User: What is the target?

Reply: It is MoxJ, a protein of the bacterial methanol oxidation system. The structures and binding effects discussed here are all computed, not measured.

User: The binder is a 92-residue minibinder.

The target sequence is: MKQTLIAALLCALGTGAQAAGTLKVCAADNEMPYANERGEGFEDRIAEKLAAAMDMKLERVGFSDARYVVRDLLDKGKCDVMIGVDAGDPRVATTRAYYRSSYVFVTRADFGQDITGWDSPAMQSAHIGVVPGTPAETMLVQIGRYPDSFRYMMSLGGNRAPRNRYVRYDTEKLIRDLAAGEIDVAVAWAPSVARYIRSAAVPLKVTTVPAQAHKSNGEAVNFHYDTSIAVRRDDTALLGRIEAALAESRSDIEAVLRAEGIQPLPPAPVAEAHKDGKG

The starting design is: MRFFDDDDLDSEESLARLKRIVDSVEGSDYPESAKELVRRLFDAYTRFSDDYNNEKPIDDEDGFTIREIMSMRFLLFMGEEVIEFLVDFLAE

In silico complex, binder last:
Amino acid sequence: MKQTLIAALLCALGTGAQAAGTLKVCAADNEMPYANERGEGFEDRIAEKLAAAMDMKLERVGFSDARYVVRDLLDKGKCDVMIGVDAGDPRVATTRAYYRSSYVFVTRADFGQDITGWDSPAMQSAHIGVVPGTPAETMLVQIGRYPDSFRYMMSLGGNRAPRNRYVRYDTEKLIRDLAAGEIDVAVAWAPSVARYIRSAAVPLKVTTVPAQAHKSNGEAVNFHYDTSIAVRRDDTALLGRIEAALAESRSDIEAVLRAEGIQPLPPAPVAEAHKDGKG
Amino acid sequence: MRFFDDDDLDSEESLARLKRIVDSVEGSDYPESAKELVRRLFDAYTRFSDDYNNEKPIDDEDGFTIREIMSMRFLLFMGEEVIEFLVDFLAE
């Protein structure tokens, strides 16, 4: 959209009116529902709202491997903004969280057993699907069910060449398999599956995973996280501008999240926000 | 949690645990094929971690299949008791 075209009469006088700069957003080329190279993800929509609030043109700078974004793109100045970063990530400077969410247990509505925690009886007999590399995988180990889910988890990985150990796991497939009865319980980050739950072929039931569970050694495993926007650690000016844009575009961003089917959690208590801060 | 970083796989603690598994397997009655498997997975993990941490270019020549990645996760999380399964699994 070229809103500067409406100001074209000003350009006829030499240095015409221009949009104030370009917002360079680091955006995944293939990470739906968050983003893709065609801009169809909900974080692509959030980027549009931020650029509009800042009166800037949006430029997406694509990546295929999230592990390299900070080192190879953000820190080298190829893009300036990352959307969807956990608040407090030590590699970057983050805004205050603009929403909080959770992992969820998802079952077919007619599953017939309630799942409210990792100790629910069904968790010892159901076919369980989780995404490798998430805290849900850790809990499958802790409850003794990891071997039973091993081959299923691999099936989410697709045909990517995994030489750098980054594998995009298919959350649409996770929910489709749940709906079809291949698995009985899916455990996933709610924003990663919200649209697929809404469009599932059969009714699904969603239950918030409790905020914490514990490994056998007492170490906490967190399932609720705050989501923020990141810039380079030293870019305090841009961070402040993004914070202002978030405040200005709050209702628009809330509408994007609602359209995606994301239902944010209430803010964490202040005391919890001071604990170990992972998420 | 979109940019999840699995510290269990990338930490010095995980590398040390994999090394202990390798050493235990080398000292055991396992067939040479199982020893070679564990050795191969550990060497690959170490090389990738070392290349990434030293900002070396990431090279496609030593790519891992999804089966190999999941095998490394299985070995790390379950220990040597899954080695016989992994030998058969990776031969499929």
């Amino acid at each position: 959209m070229k809103q500067t075209l409406i100001a074209a009469l000003l350009c006829a006088l030499g240095t015409g009116a221009q949009a104030a700069g370009t917002l360079k957003v680091c955006a995944a080329d293939n990470e739906m529902p968050y983003a893709n190279e065609r801009g169809e993800g909900f974080e692509d929509r959030i980027a549009e709202k931020l650029a509009a609030a800042m009166d800037m043109k949006l430029e997406r700078v694509g990546f295929s491997d999230a592990r390299y974004v900070v080192r190879d793109l953000l820190d080298k100045g190829k893009c300036d903004v990352m959307i969807g970063v956990d608040a407090g990530d030590p590699r970057v400077a983050t805004t205050r969280a603009y929403y909080r969410s959770s992992y969820v247990f998802v079952t077919r509505a007619d599953f017939g057993q309630d799942i409210t925690g990792w100790d629910s009886p069904a968790m010892q007999s159901a076919h369980i699907g989780v995404v490798p590399g998430t805290p849900a995988e850790t809990m499958l180990v802790q409850i003794g069910r990891y071997p039973d889910s091993f081959r299923y988890m691999m099936s989410l990985g697709g045909n990517r060449a995994p030489r750098n150990r980054y594998v995009r796991y298919d959350t649409e497939k996770l929910i489709r398999d749940l709906a079809a009865g291949e698995i009985d319980v899916a455990v996933a980050w709610a924003p990663s599956v919200a649209r697929y739950i809404r469009s599932a072929a059969v009714p699904l039931k969603v239950t918030t995973v409790p905020a914490q569970a514990h490994k056998s050694n007492g170490e906490a495993v967190n399932f609720h996280y705050d989501t923020s926007i990141a810039v380079r650690r030293d870019d305090t000016a841009l961070l402040g501008r993004i914070e202002a844009a978030l405040a200005e575009s709050r209702s628009d961003i809330e509408a994007v999240l609602r359209a995606e089917g994301i239902q944010p959690l209430p803010p964490a208590p202040v005391a919890e926000a001071h604990k170990d801060g992972k998420g | 949690m979109r940019f999840f970083d699995d510290d269990d796989l990338d930490s010095e603690e995980s590398l040390a645990r994999l090394k202990r598994i390798v050493d235990s397997v080398e000292g055991s009655d396992y067939p040479e094929s199982a020893k070679e498997l564990v050795r191969r997975l550990f060497d690959a993990y170490t090389r990738f971690s070392d290349d990434y941490n030293n900002e070396k270019p990431i090279d496609d020549e030593d790519g891992f299949t999804i089966r190999e990645i999941m095998s490394m996760r299985f070995l790390l999380f379950m220990g040597e008791e899954v080695i016989e399964f992994l030998v058969d699994f990776l031969a499929e």

What is the site like?

Reply: It includes a largely hydrophobic helical patch around the target's Tyr146, Phe150 and Met154, facing binder helices 3 and 4. An arginine-rich target loop spans Arg160 to Arg165. The binder's N-terminal tail lies by a mixture of acidic and nonpolar target residues.

User: The starting design is the current lead, and the first step changes it by Asp60→His and Glu92→Lys. What is the predicted effect on binding?

Reply: Decline. The binder's terminal Glu92 forms a salt bridge with target Arg151, which lysine cannot keep, while loop position 60 only grazes the target either way. The charge reversal is the likelier cause, though it is not isolated. The current lead stays.

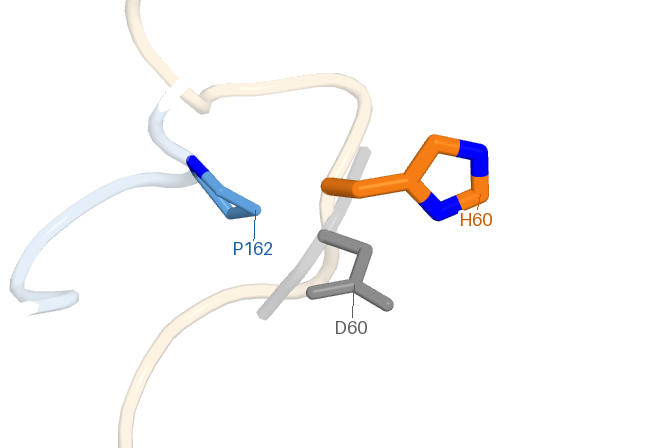
Asp60→His near target Pro162, with the old binder overlaid on the new pose, the old side chain gray, the new one orange and target residues blue. These views use one predicted model apiece and draw its polar contacts as dashes; the description keeps to bonds found in a majority of the models.

User: What is your best estimate for Phe64→Met: does it strengthen, weaken or preserve binding?

Reply: Strengthens, by this estimate. In the loop before helix 3, phenylalanine only brushes target residues 161 to 163. Met64 makes a backbone-to-backbone hydrogen bond with target Asn164, and binder Gly63, Thr65 and Glu68 engage target Arg163. The flexible side chain may let the loops settle together. This becomes the current lead.

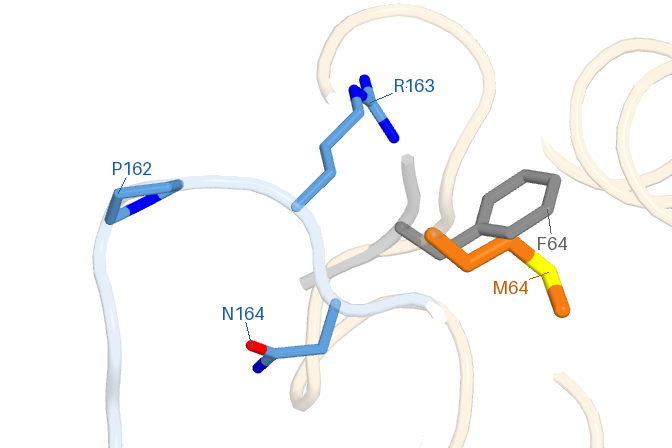
Phe64→Met beside target Pro162, Arg163 and Asn164.

User: Would Arg2→Met outcompete the current lead?

Reply: Plausibly not; the predictions look evenly matched. The tail loses its salt bridge to target Glu43, but binder Met1 moves over to target Glu31 and Tyr34, perhaps compensating. The change is not kept.

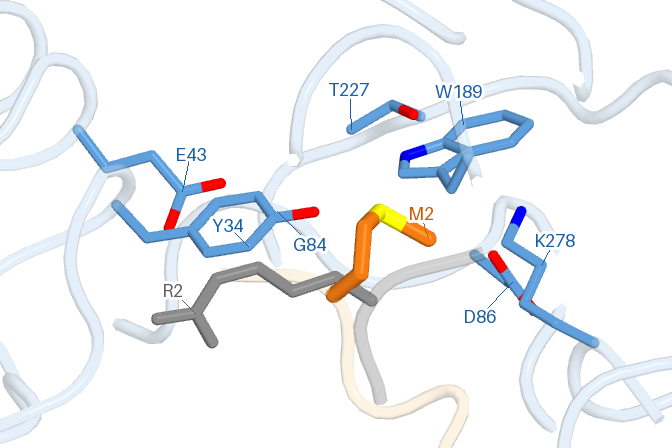
Arg2→Met with target Tyr34, Glu43, Gly84 and Asp86.

User: Give me a verdict on the predicted effect of Met70→Glu.

Reply: Decline. From helix 3, Met70 nestles among the target's Pro132, Phe150, Met153 and Met154. Glutamate gains a hydrogen bond to target Tyr169, but loses Pro132 and Met153 and sits near the like charge of target Glu137. This hydrophobic spot seems a poor home for an acid, and methionine stays.

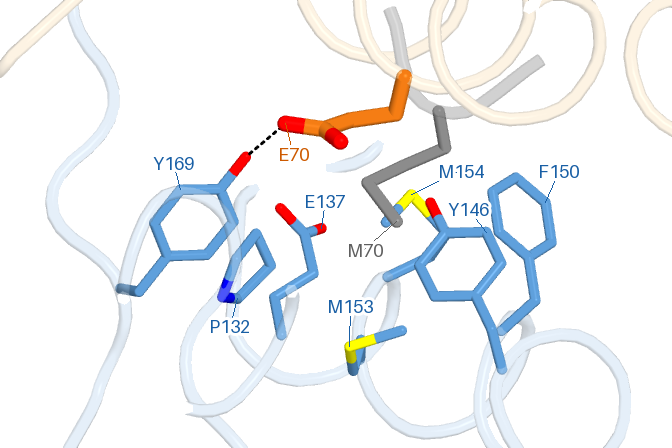
Met70→Glu among target Pro132, Glu137, Phe150, Met153, Met154 and Tyr169.

User: How do you estimate that Phe4→Ile, Glu68→Ser and Ile69→Leu together affect binding?

Reply: They weaken it, by this estimate. Ile4 keeps the tail against target Gly133 and Thr134, and Leu69 reaches target Arg165. However, Ser68 in helix 3 gives up the salt bridge to target Arg163, and the binder repositions, with its Gly63 and Thr65 also releasing that arginine. No single change can be blamed, and none is kept.

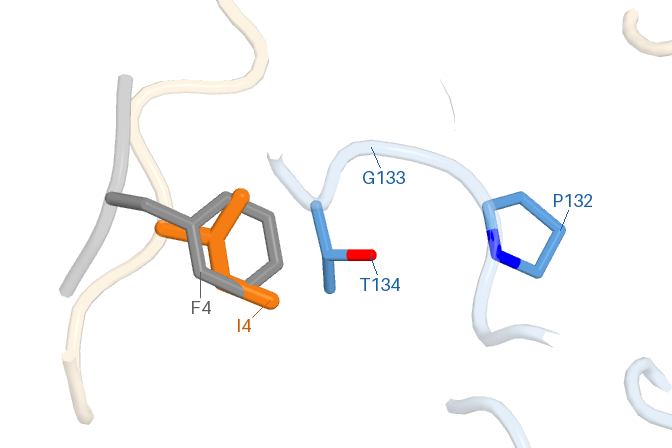
Phe4→Ile beside target Pro132, Gly133 and Thr134.

User: Would a variant with Phe3→Arg, Asp6→Ala and Glu61→Ala outcompete the current lead?

Reply: Yes, in the prediction it would. Phe3 lies against a nonpolar patch including target Phe63 and Met82. Arg3 instead rests on target Tyr34 and forms salt bridges with target Glu31 and Glu43, while binder Phe4 takes over at Phe63 as the binder resettles. Ala6 makes little contact, and the Ala61 backbone hydrogen-bonds to target Arg160. The tail now appears to satisfy both acidic and nonpolar surfaces, though credit is shared. All three changes carry forward.

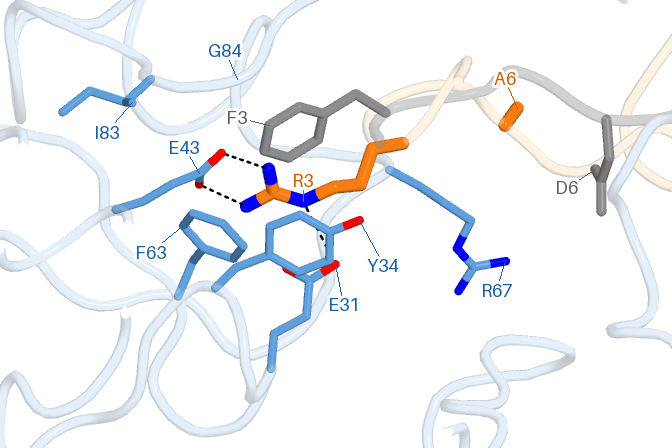
Phe3→Arg and Asp6→Ala with target Glu31, Tyr34, Glu43, Phe63 and Arg67.

User: In brief, what is predicted for Arg2→Gly, Phe48→Leu and Ser71→Gln?

Reply: A large decline. Gly2 loses the backbone hydrogen bond to target Asp86, and Leu48 in helix 2 no longer reaches target Arg67. Position 71 stays marginal. The binder moves, and its Met1 leaves target Asp86 and Trp189. The damage cannot be assigned to one change, and the current lead stands.

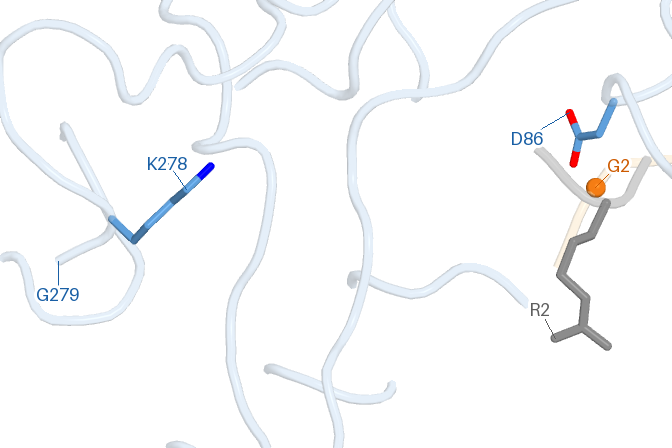
Arg2→Gly near target Asp86 and Lys278.

User: Do you expect Ile66→Ala with Phe77→Leu to strengthen, weaken or preserve binding?

Reply: The expectation is weaker binding. Both sit in helix 3. Ile66 fits against target Met154, Gly158, Asn159 and Val167, with a backbone hydrogen bond to Asn159; alanine loses that bond and hardly reaches the rest. Leu77 keeps phenylalanine's target neighbours. Position 66 shows the clearer loss, but this pair cannot separate the effects. Neither is kept.

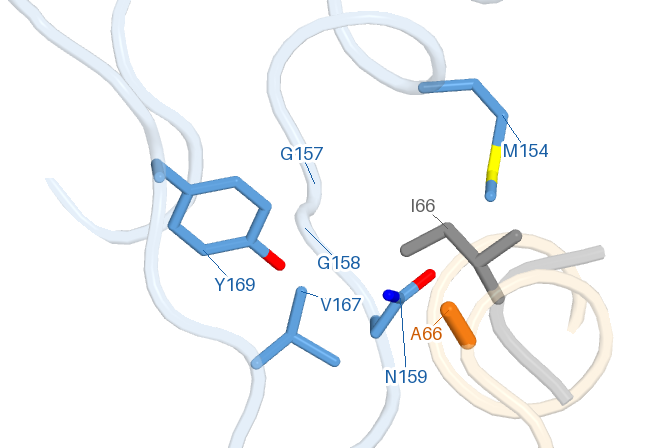
Ile66→Ala with target Met154, Gly158, Asn159 and Val167.

User: Would Arg3→Lys with Phe89→Val outcompete the current lead?

Reply: No, it is predicted to lose. Despite its positive charge, Lys3 leaves target Glu31, Tyr34 and Glu43, and binder Phe4 comes off target Phe63. In helix 4, valine seems too short to cover target Phe150, Arg151 and Met154 as Phe89 does. Either loss could matter, and both changes are dropped.

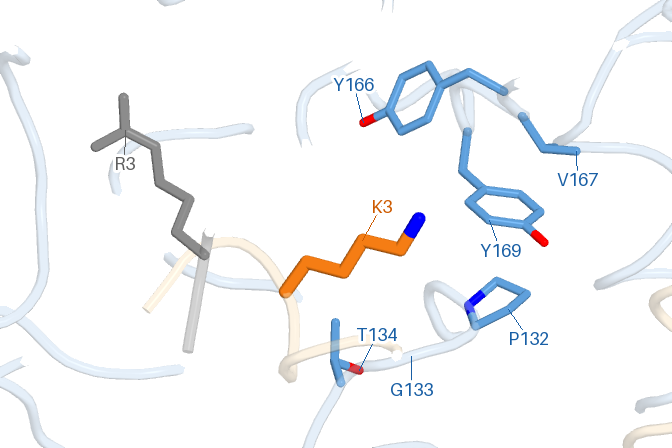
Arg3→Lys near target Gly133, Thr134 and Tyr166, with the old binder overlaid on the new pose.

User: What verdict describes the prediction for Ile66→Ala alone?

Reply: Decline. Only a faint contact with target Met154 remains, and the backbone bond to target Asn159 is gone again. This change is costly by itself, probably because a methyl group cannot fill the space between the target's helix and loop. Isoleucine stays.

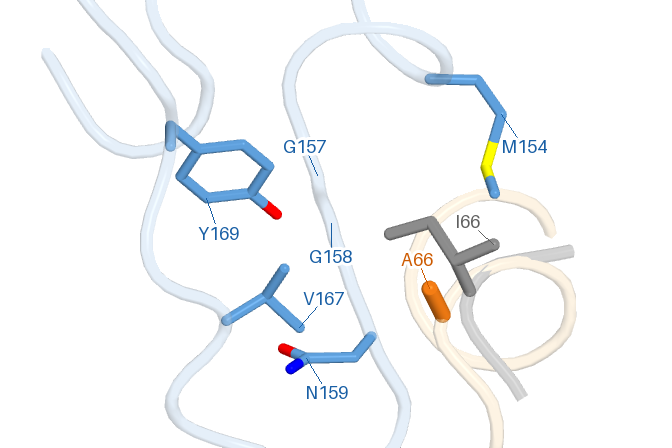
Ile66→Ala with target Met154, Gly157, Gly158, Asn159 and Val167.

User: What is your estimate for Ile58→Pro with Leu90→Phe?

Reply: Binding strengthens, by this estimate, though the contacts do little to explain it. Loop residue 58 gives up its contact with target Tyr68, position 90 in helix 4 has no lasting target contact either way, and binder Ile66 adds target Gly157. A stiffer loop or better internal packing is possible, but speculative. Both changes enter the current lead.

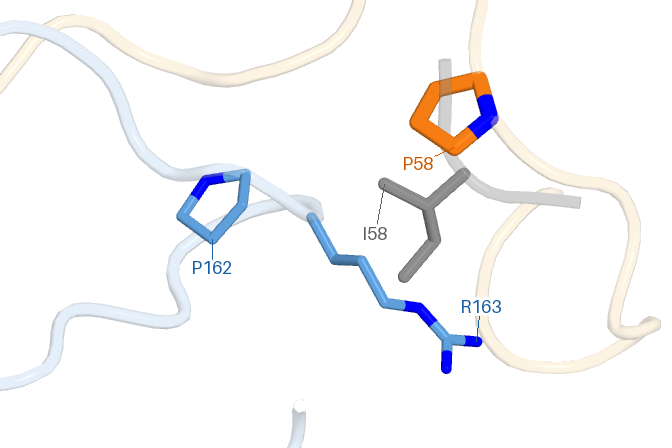
Ile58→Pro near target Pro162 and Arg163, with the old binder overlaid on the new pose.

User: Would Arg3→Tyr outcompete the current lead?

Reply: No, it is predicted to lose by a wide margin. Tyrosine turns to target Ala66, abandoning the salt bridges to target Glu31 and Glu43. Binder Arg2 picks up Glu43, but the backbone bonds from the tail's tip to target Asp86 disappear. Arg3 seems to organize the whole tail, and it stays.

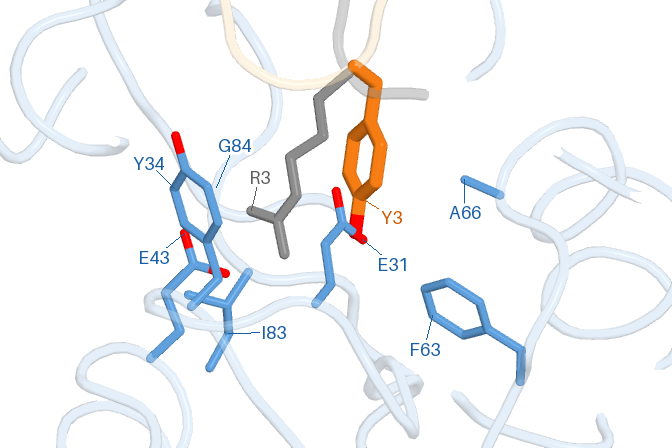
Arg3→Tyr with target Glu31, Tyr34, Glu43 and Ala66.

User: What effect is predicted for Met1→Pro, Arg2→Gly and Tyr52→Glu?

Reply: None, roughly. Pro1 trades a backbone bond to target Asp86 for wider packing against target Tyr103, Trp189 and Tyr225, while Gly2 keeps its own bond to Asp86. Glu52 in helix 2 loses target Arg71 and Asn164. Gains and losses may cancel, and glycine at position 2 appears tolerable in this combination. The current lead is unchanged.

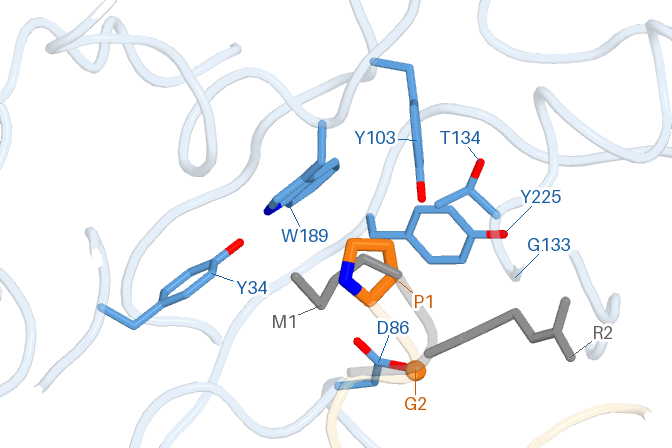
Met1→Pro and Arg2→Gly with target Asp86, Tyr103, Trp189 and Tyr225.

User: By your estimate, does Ile66→Ala with Phe85→Tyr strengthen, weaken or preserve binding?

Reply: It weakens it, by this estimate. Tyr85 in helix 4 stays against target Phe150 and adds a hydrogen bond to target Arg151, but Ala66 again loses its snug fit and the bond to target Asn159. Any benefit from tyrosine seems too small to compensate. Neither is kept.

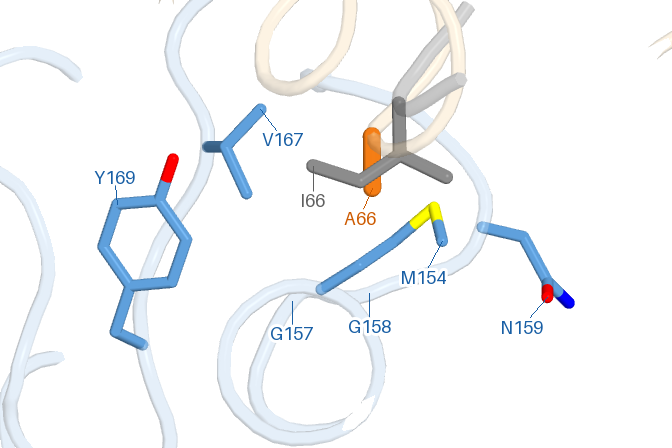
Ile66→Ala beside target Met154, Gly157, Gly158, Asn159 and Val167.

User: Would Met1→Gly, Phe4→Ser and Met70→Thr together outcompete the current lead?

Reply: No, the prediction puts them far behind. Gly1 leaves target Trp189. Ser4 hydrogen-bonds to the backbone of target Gly133 but abandons Phe4's nest of target Phe63, Ala66, Val69, Met82 and Val85. Thr70 loses target Pro132 and Met153, and the binder sits differently. Removing so much hydrophobic bulk is the likely cause, with individual shares unknown. All are dropped.

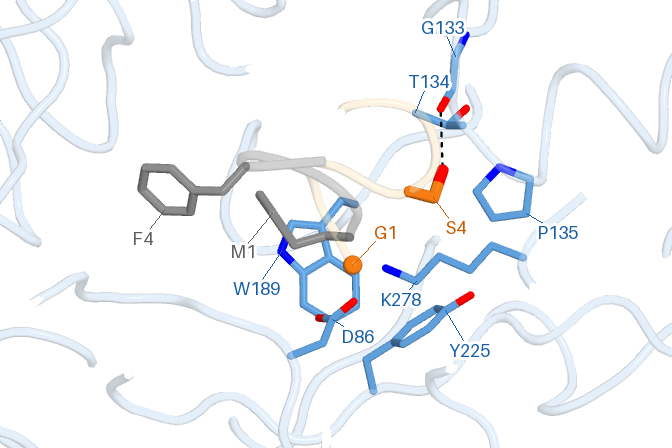
Phe4→Ser and Met1→Gly near target Asp86, Gly133 and Trp189, with the old binder overlaid on the new pose.

User: What is the prediction for Phe77→Leu alone?

Reply: Decline. Both side chains touch target Glu137, Val141 and Tyr146, so the contacts do not explain it. The broader aromatic ring may simply cover that surface better. Phenylalanine stays.

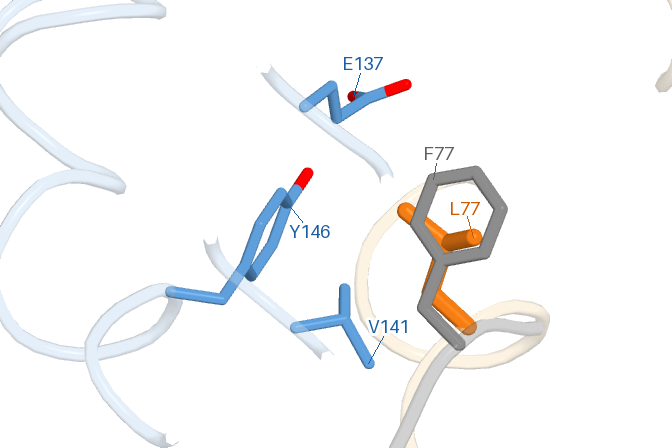
Phe77→Leu against target Glu137, Val141 and Tyr146.

User: Which design is best overall?

Reply: The one carrying Phe3→Arg, Asp6→Ala, Ile58→Pro, Glu61→Ala, Phe64→Met and Leu90→Phe. It is predicted to bind far better than the start, with a confidently modelled interface.

Its sequence is: MRRFDADDLDSEESLARLKRIVDSVEGSDYPESAKELVRRLFDAYTRFSDDYNNEKPPDDADGMTIREIMSMRFLLFMGEEVIEFLVDFFAE

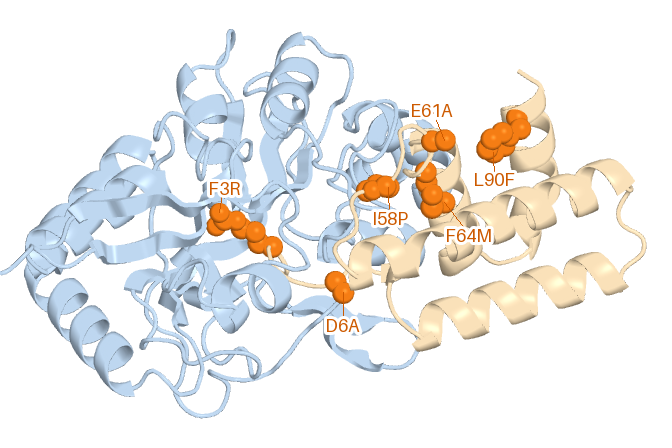
The final complex, with the target pale blue, the binder pale orange and side chains that differ from the start as orange spheres.

User: What does this target want from a binder?

Reply: The predictions favor substantial hydrophobic side chains along helix 3: isoleucine at 66, methionine at 70 and phenylalanine at 77, each supported by a single change. Binder Phe74, Met78, Phe85 and Phe89 complete the cover over the target's patch from Tyr146 to Met154, and Glu92 pairs with target Arg151, although these are not tested individually.

In the tail, they favor arginine at 3 for target Glu31 and Glu43, alongside phenylalanine at 4 for the nonpolar patch around target Phe63. Positions 1 and 2 look more forgiving. Methionine at 64 suits a binder loop that meets the target's arginine-rich loop through backbone hydrogen bonds.

The predictions argue against alanine at 66, an acid at 70, leucine at 77 and tyrosine at 3. Above all, they disfavor giving up hydrophobic packing, even when a new hydrogen bond comes in exchange.